Side-chain changes in a minibinder against a MarR family regulator

The target was a MarR family winged helix-turn-helix transcriptional regulator from Desulfovibrionaceae, possibly just one domain of it.

Target sequence: MLKARDSLGYLSYKTSRVISNALAAKFAENGINVTVEQWRVLMPLSKVDGLPQGRIGEVLMQEKTGISRLVAGLERHGYVRRESDPQDRRLKRLFITDAGRELVERTIVLMHEVNDVVEQGIAPERLASAKEVMHKVLENLLGHPDPAVACSQEQPCDKEDD

The starting design was an 88-residue minibinder: GPDDEPVDTPDSRFLISALSKLFGIKPSDVVVKRNKKGEVKPRVRVDVSNIKSPRDADLLMAILFNFDDKGEFSDETKEFIRSEIRKR

A model of the two together, with the target as the first chain:
Amino acid sequence: MLKARDSLGYLSYKTSRVISNALAAKFAENGINVTVEQWRVLMPLSKVDGLPQGRIGEVLMQEKTGISRLVAGLERHGYVRRESDPQDRRLKRLFITDAGRELVERTIVLMHEVNDVVEQGIAPERLASAKEVMHKVLENLLGHPDPAVACSQEQPCDKEDD
Amino acid sequence: GPDDEPVDTPDSRFLISALSKLFGIKPSDVVVKRNKKGEVKPRVRVDVSNIKSPRDADLLMAILFNFDDKGEFSDETKEFIRSEIRKR
Repeated sequence: MLKARDSLGYLSYKTSRVISNALAAKFAENGINVTVEQWRVLMPLSKVDGLPQGRIGEVLMQEKTGISRLVAGLERHGYVRRESDPQDRRLKRLFITDAGRELVERTIVLMHEVNDVVEQGIAPERLASAKEVMHKVLENLLGHPDPAVACSQEQPCDKEDD
Repeated sequence: GPDDEPVDTPDSRFLISALSKLFGIKPSDVVVKRNKKGEVKPRVRVDVSNIKSPRDADLLMAILFNFDDKGEFSDETKEFIRSEIRKR
């Protein structure tokens, strides 16, 4: 019988929480004025414009509770703005601002720094094997390969130029 | 920014075509520009009619984040996207 605190489910939950806490600490150290939860809402908005606020959790985040509060916080900080739909003024559509895009660029750097700590001392082939296990777990539960994982699995490392 | 340049490459055209076929997103709702750092930034106007399931949302985000910065898809990613289109 699997012990609850040594199950993959619990280990995944705790790993995610500990990583999130490390990211929050990195944000605080660097004067980033959003929570990790707000940041997770902002990241999709850096790619997708005009999504109705009432549907963002349903469409992009899969969680509905608390999204309105997180968006309001992002708007108060100037990272997101709302526009009324020209055809339905009750409908508010969300757009990331230039300040929000700049914040995304800064926080991606910090996320990478935290990821370096996460992976410290772990051989690359073991990291790849662990990721394969997690991919299979997701597939078992979703009933299909996770598109986010399938789309990115075969990425060769391309060098970035100035 | 105002100095960002539009990107029109075989891969940006592949992106626009894929988004249309997968999600019904109009080409006019897709903007692909290169910023001053040389990073390619796709931006897409999306409505609820474009995303019919959580899997569609995950697929859209996977495609956009994969294209981000470099503005290219690997052959493996193109084939995955083509296979998703064929399932429609």

The site on the target ran from helical residues M43, P44 and K47, through a strand spanning V48 to P52, to R55, E58 and V59. It also included R93, R101 and a C-terminal stretch from H144 to Q155. The binder faced it mainly with its second strand, the following loop, and its second and third helices. All structures and binding outcomes here were predicted, and none was measured. Mutations always refer to the binder, and each design was built on and compared with the incumbent, the best one so far.

1. With R55Y/D58E, predicted binding went up relative to the starting design. In the binder's second helix, Y55 lay against target H144 and P147 as the arginine had, though without its hydrogen bond to H144. The longer binder E58 reached target V59, while remaining near the like charge of target D146. Binder V46 and I51 also gained contacts, as salt bridges to target E105 and R93 lapsed. Better packing may have outweighed the polar losses, but neither mutation could be credited alone. This became the incumbent.

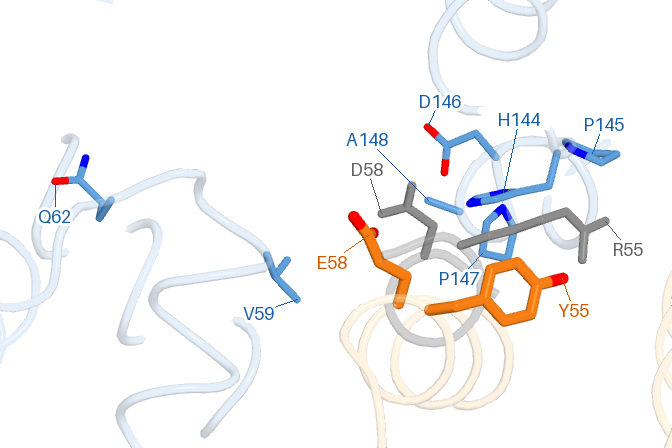
R55Y and D58E near target V59, H144, D146 and P147, with old side chains gray, new ones orange and target residues blue. Only one of the repeated predictions is pictured each time, with dashes for its possible hydrogen bonds; only those that persist from model to model count as bonds in the text.

2. I63Y/F65T was predicted to weaken binding severely. In the second helix, binder F65 had rested against target M43, P44 and K47, while I63 only grazed target C151. The variant could not be placed reliably, so its contacts were unknown. Threonine is small and a poor helix former, but the bulky tyrosine could also have been responsible.

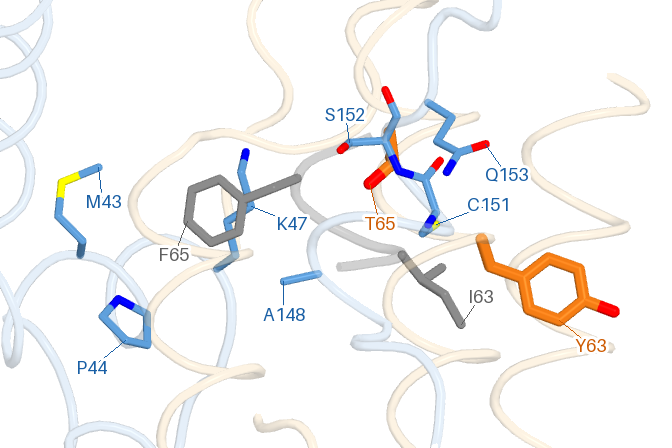
I63Y and F65T, laid onto the earlier design's pose, near target M43, P44, K47 and C151.

3. Under A62L/F65L, the modelled interface became much weaker. Binder L62, also in the second helix, kept alanine's contacts with target P147 and C151 and added A148. L65, however, lost target M43 and P44 and scarcely reached K47. Binder T77 also lost its hydrogen bond to the target C151 backbone, so the larger residue at 62 may have disturbed the fit while the smaller one at 65 left a gap.

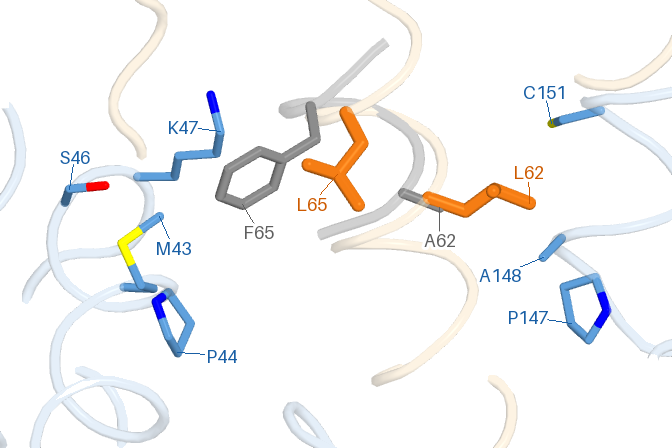
A62L and F65L beside target M43, P44, K47, P147, A148 and C151.

4. The E58D/F65Q variant's predicted engagement with the target faded. Binder D58 touched target P147 instead of V59, and Q65 retained only a glancing contact with target K47. A salt bridge from binder D47 to target R93 returned, evidently without compensating. A polar amide seemed a poor substitute for a ring on this largely nonpolar patch, though the shorter acid may have contributed.

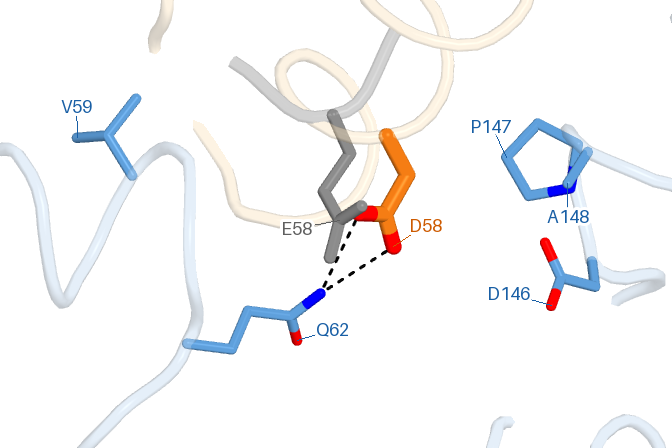
E58D with target V59, D146 and P147.

5. With E58D/A62L, affinity was expected to decrease. Binder D58 again exchanged target V59 for P147, and stayed near D146. L62 touched target P147 and A148 but lost C151. The pose shifted, breaking hydrogen bonds from binder V46 to target R93 and from binder I51 to target R55. Since F65 was intact, this pair was evidently unfavorable in its own right, perhaps because leucine crowded a close approach between the chains.

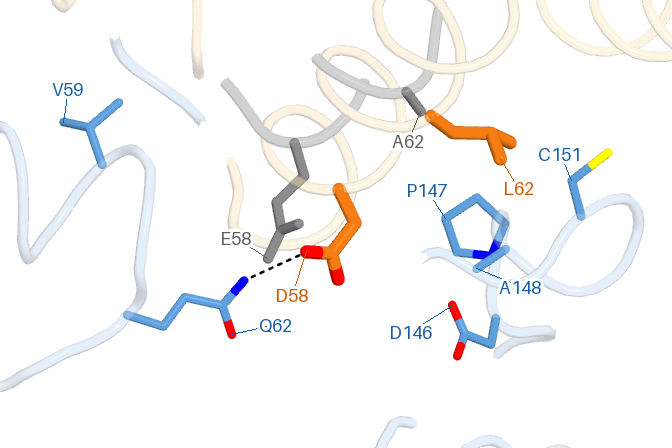
E58D and A62L near target V59, D146, P147, A148 and C151.

6. P54A/D68N moved computed binding up. Early in the second helix, binder A54 touched target E58 just as proline had, and loop position 68 made no persistent contact as either residue. The only addition was between binder V46 and target G50, so the contacts did little to explain the gain. Both mutations were carried forward in the new incumbent.

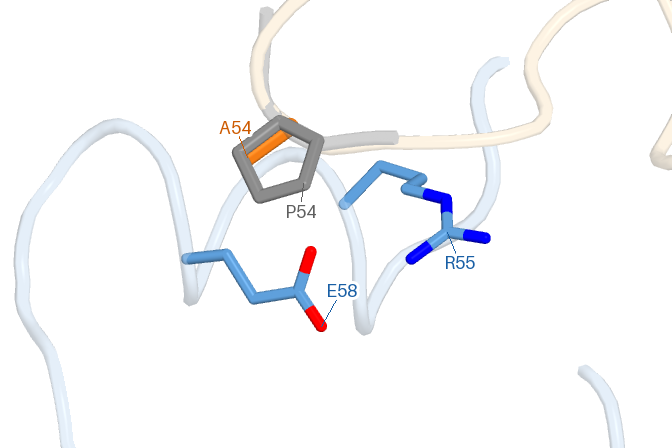
P54A beside target R55 and E58.

7. V46A/I51F was predicted to weaken binding sharply. On the binder's strand, V46 had nestled against target V48, G50 and L51 and formed a backbone hydrogen bond to target R93. Alanine kept only the backbone pairing with target D49. In the binder's loop, F51 held on to target R55 and added L51 and P52. The likeliest reading was that these gains could not replace valine, which both favors a strand and filled this surface.

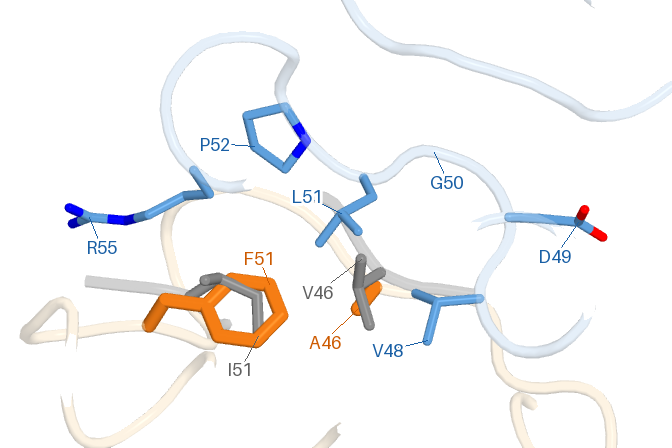
V46A and I51F with target V48, D49, G50, L51, P52 and R55.

8. Under R43F/F65I, the predicted interface became weaker. On the strand, binder R43 had formed a salt bridge with target D49, despite lying near the positive R101. Phenylalanine touched both residues but could not pair with the acid. Binder I65 lost target M43 and P44 and only brushed K47. Either loss could have accounted for the decline.

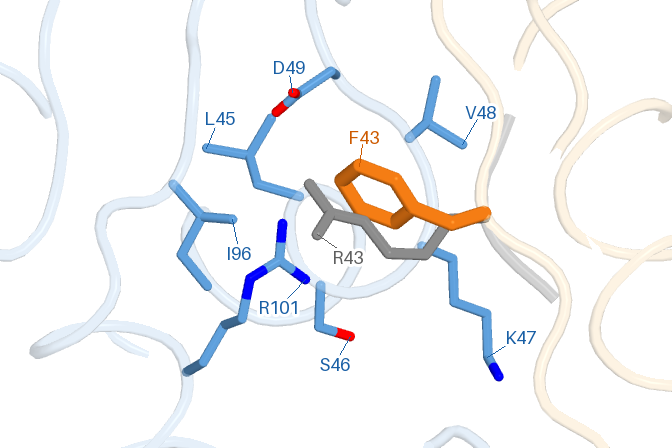
R43F near target D49, I96 and R101.

9. The F65W/N66I variant's modelled engagement fell steeply. Binder W65 stayed against target P44 and K47 but lost M43. Its helical neighbor I66 kept target C151 and added S152. These modest changes hardly explained so large a drop. The wider indole may have fitted poorly, or the branched isoleucine may have strained the helix.

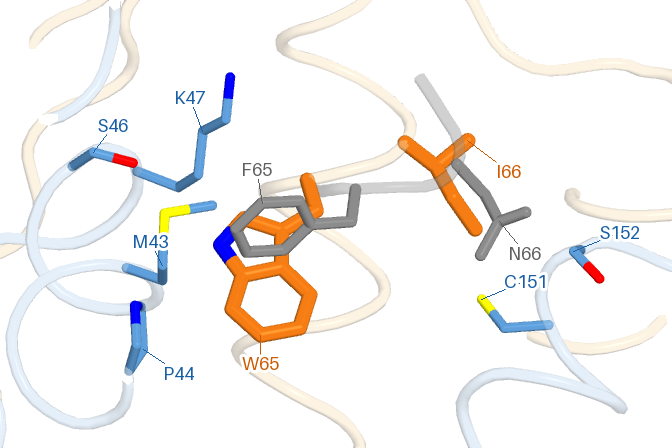
F65W and N66I beside target M43, P44, K47, C151 and S152.

10. With I51L/K52R, predicted affinity stayed about the same. Both binder loop positions kept their backbone hydrogen bonds to target R55. L51 lost isoleucine's packing against that arginine, while binder A57 gained some. Main-chain bonds can survive conservative substitutions, which probably explained the tolerance. The incumbent was retained.

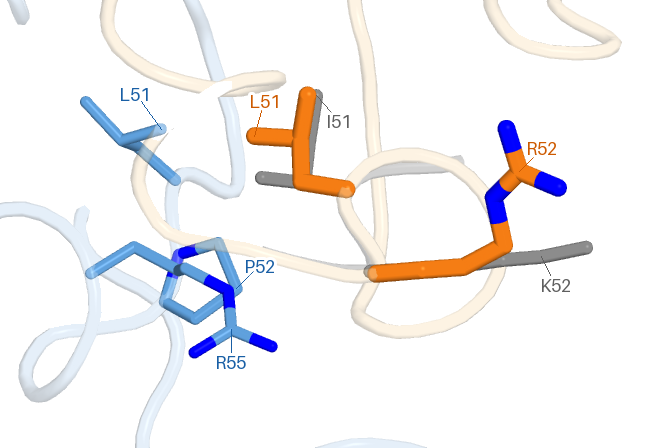
I51L and K52R near target L51, P52 and R55.

11. L60V/F80D sent computed binding down. In the second helix, binder L60 had touched target V48, which the shorter valine no longer did reliably. In the third helix, binder F80 had covered target P147, A150 and C151, whereas aspartate lost P147 and only skimmed the others. Both mutations removed nonpolar contact, and a carboxylate was presumably ill suited to that hydrophobic surface.

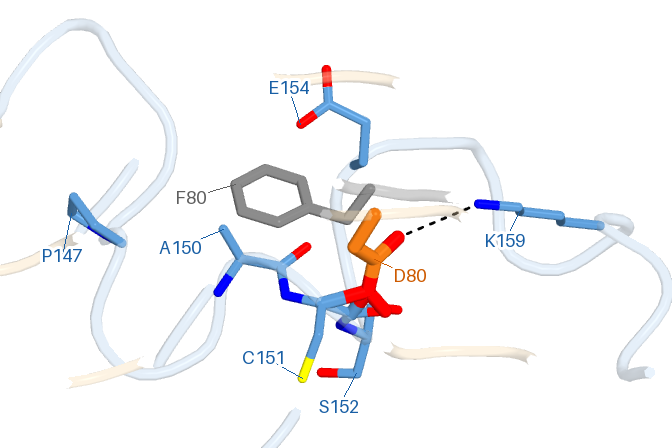
F80D with target P147, A150 and C151.

12. S53Q/L64R was predicted to weaken binding. Loop position 53 was marginal before and after, with glutamine just grazing target R55. In the second helix, binder R64 still lay along target K47, as leucine had, but now set one positive charge beside another. Binder V44 lost its backbone bond to K47, and binder F65 lost target M43 and P44. Repulsion plausibly unsettled this whole corner.

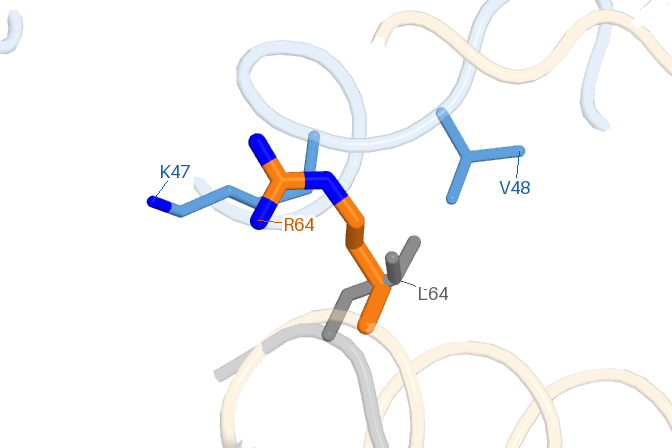
L64R beside target K47 and V48.

13. Under R45Q/F80Y, the modelled interface became weaker. On the strand, binder Q45 touched target D49 as arginine had, although without a complementary charge. Binder Y80 kept target A150 and C151 but lost P147. The added hydroxyl may have displaced the ring, but its effect could not be separated from the change in charge.

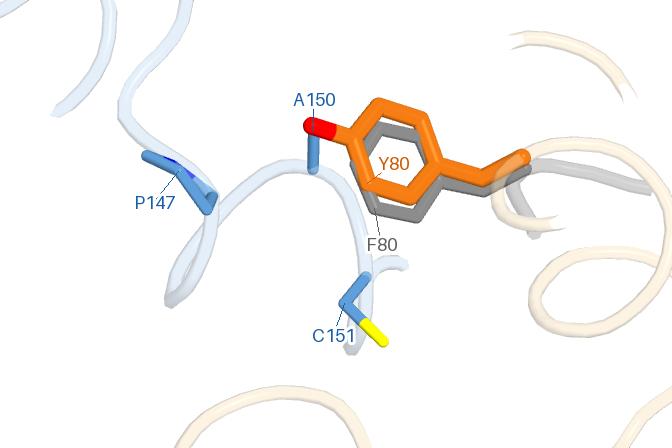
F80Y near target P147, A150 and C151.

14. The N50Q/M61L variant's predicted engagement intensified. Binder loop position 50 made no lasting contact either way, and in the second helix L61 touched target P44 and V59 just as methionine had. Nearby, binder D47 regained its salt bridge with target R93, and binder V48 also came against R93. The less flexible leucine may have settled the fit, though that remained an inference from a paired change. This became the incumbent.

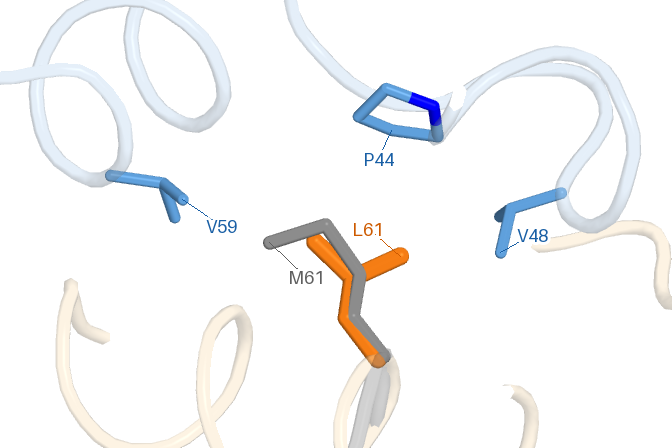
M61L with target P44, V48 and V59.

15. With F65L/D69N, affinity was expected to decrease. Binder L65 again lost target M43 and P44 and kept only a trace of contact with K47. Loop position 69 had no sustained contact before or after, and nothing else changed at the interface. This was the clearest suggestion that the phenylalanine itself mattered, although an indirect effect of D69N was not excluded.

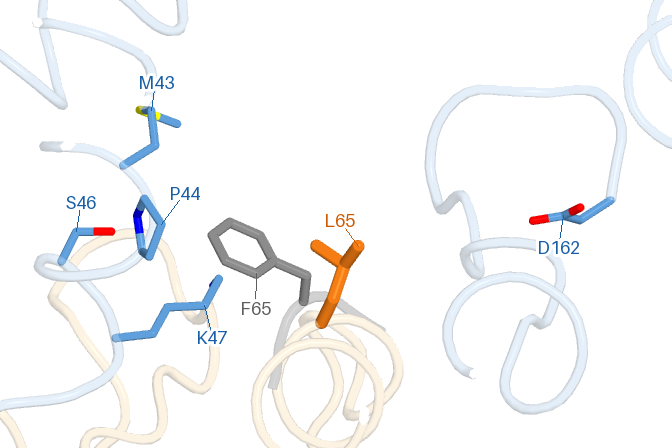
F65L beside target M43, P44 and K47.

16. R43E/L61F drove predicted binding far down. Binder E43 traded the salt bridge with target D49 for one with R101. Binder F61 kept target P44 and V59 and added V48 and L51, while binder A54 lost target E58. The extra contacts brought no net benefit. The ring may have overfilled its space, or D49 may have been the more valuable charge partner.

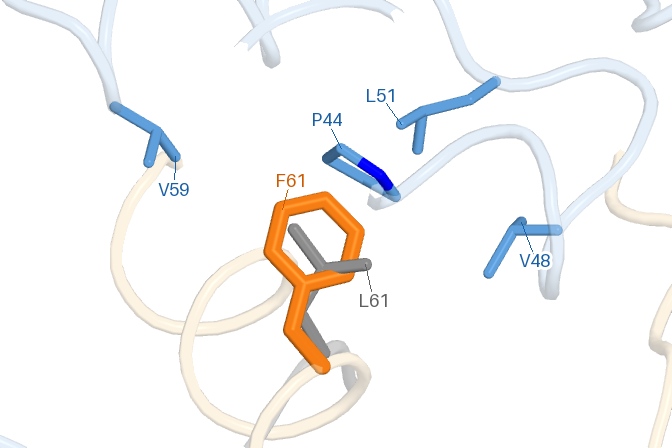
L61F among target P44, V48, L51 and V59.

17. R43H/V44Y was predicted to weaken binding greatly. Binder H43 held no stable contact, forfeiting the salt bridge with target D49. Binder V44 had paired its backbone with target K47 and D49, whereas tyrosine bonded to the K47 backbone and touched target V48 but lost D49. Binder V46 lost its pairing with D49 too, suggesting that the strands had come partly unzipped.

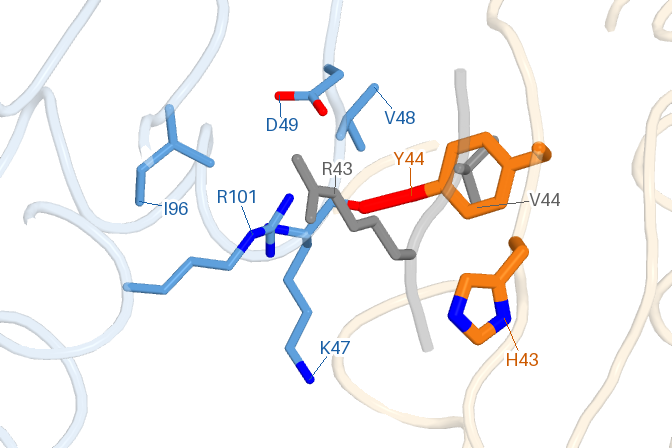
R43H and V44Y near target K47, V48, D49 and R101.

Design 14 was the best overall, combining N50Q/P54A/R55Y/D58E/M61L/D68N. It was predicted to bind far better than the start, with a confidently modelled interface.

Final sequence: GPDDEPVDTPDSRFLISALSKLFGIKPSDVVVKRNKKGEVKPRVRVDVSQIKSAYDAELLLAILFNFNDKGEFSDETKEFIRSEIRKR

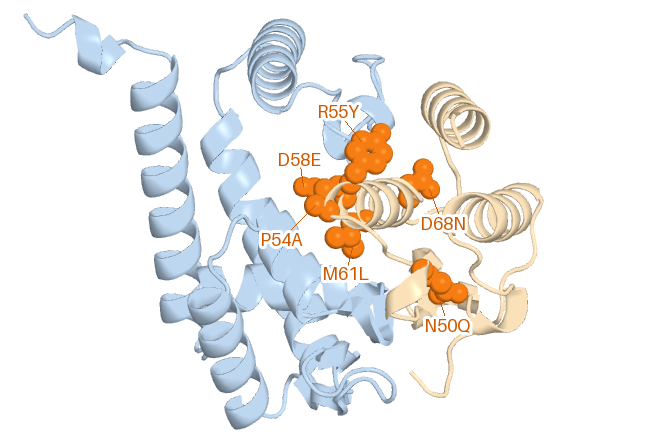
The final complex, with the target pale blue, the binder pale orange and side chains that differ from the start as orange spheres.

Because mutations came in pairs, the preferences at individual positions remained inferences. The predictions favored a binder strand paired with the backbone of target K47 and D49, with valines at binder 44 and 46, arginine at 43 facing target D49, and aspartate at 47 facing target R93. Binder 51 and 52 held target R55 through their backbone and tolerated conservative changes.

On the binder's helices, they favored closely fitted, mostly nonpolar side chains. F65 covered target M43, P44 and K47, flanked by leucines at binder 60, 61 and 64. Binder Y55, a small A62 and F80 gathered around target P147, the latter two also meeting C151, and glutamate at binder 58 reached target V59. The changes to avoid were replacing either phenylalanine, shrinking V46, adding bulk at 44 or 62 or a ring at 61, giving up R43, and placing a positive charge beside target K47.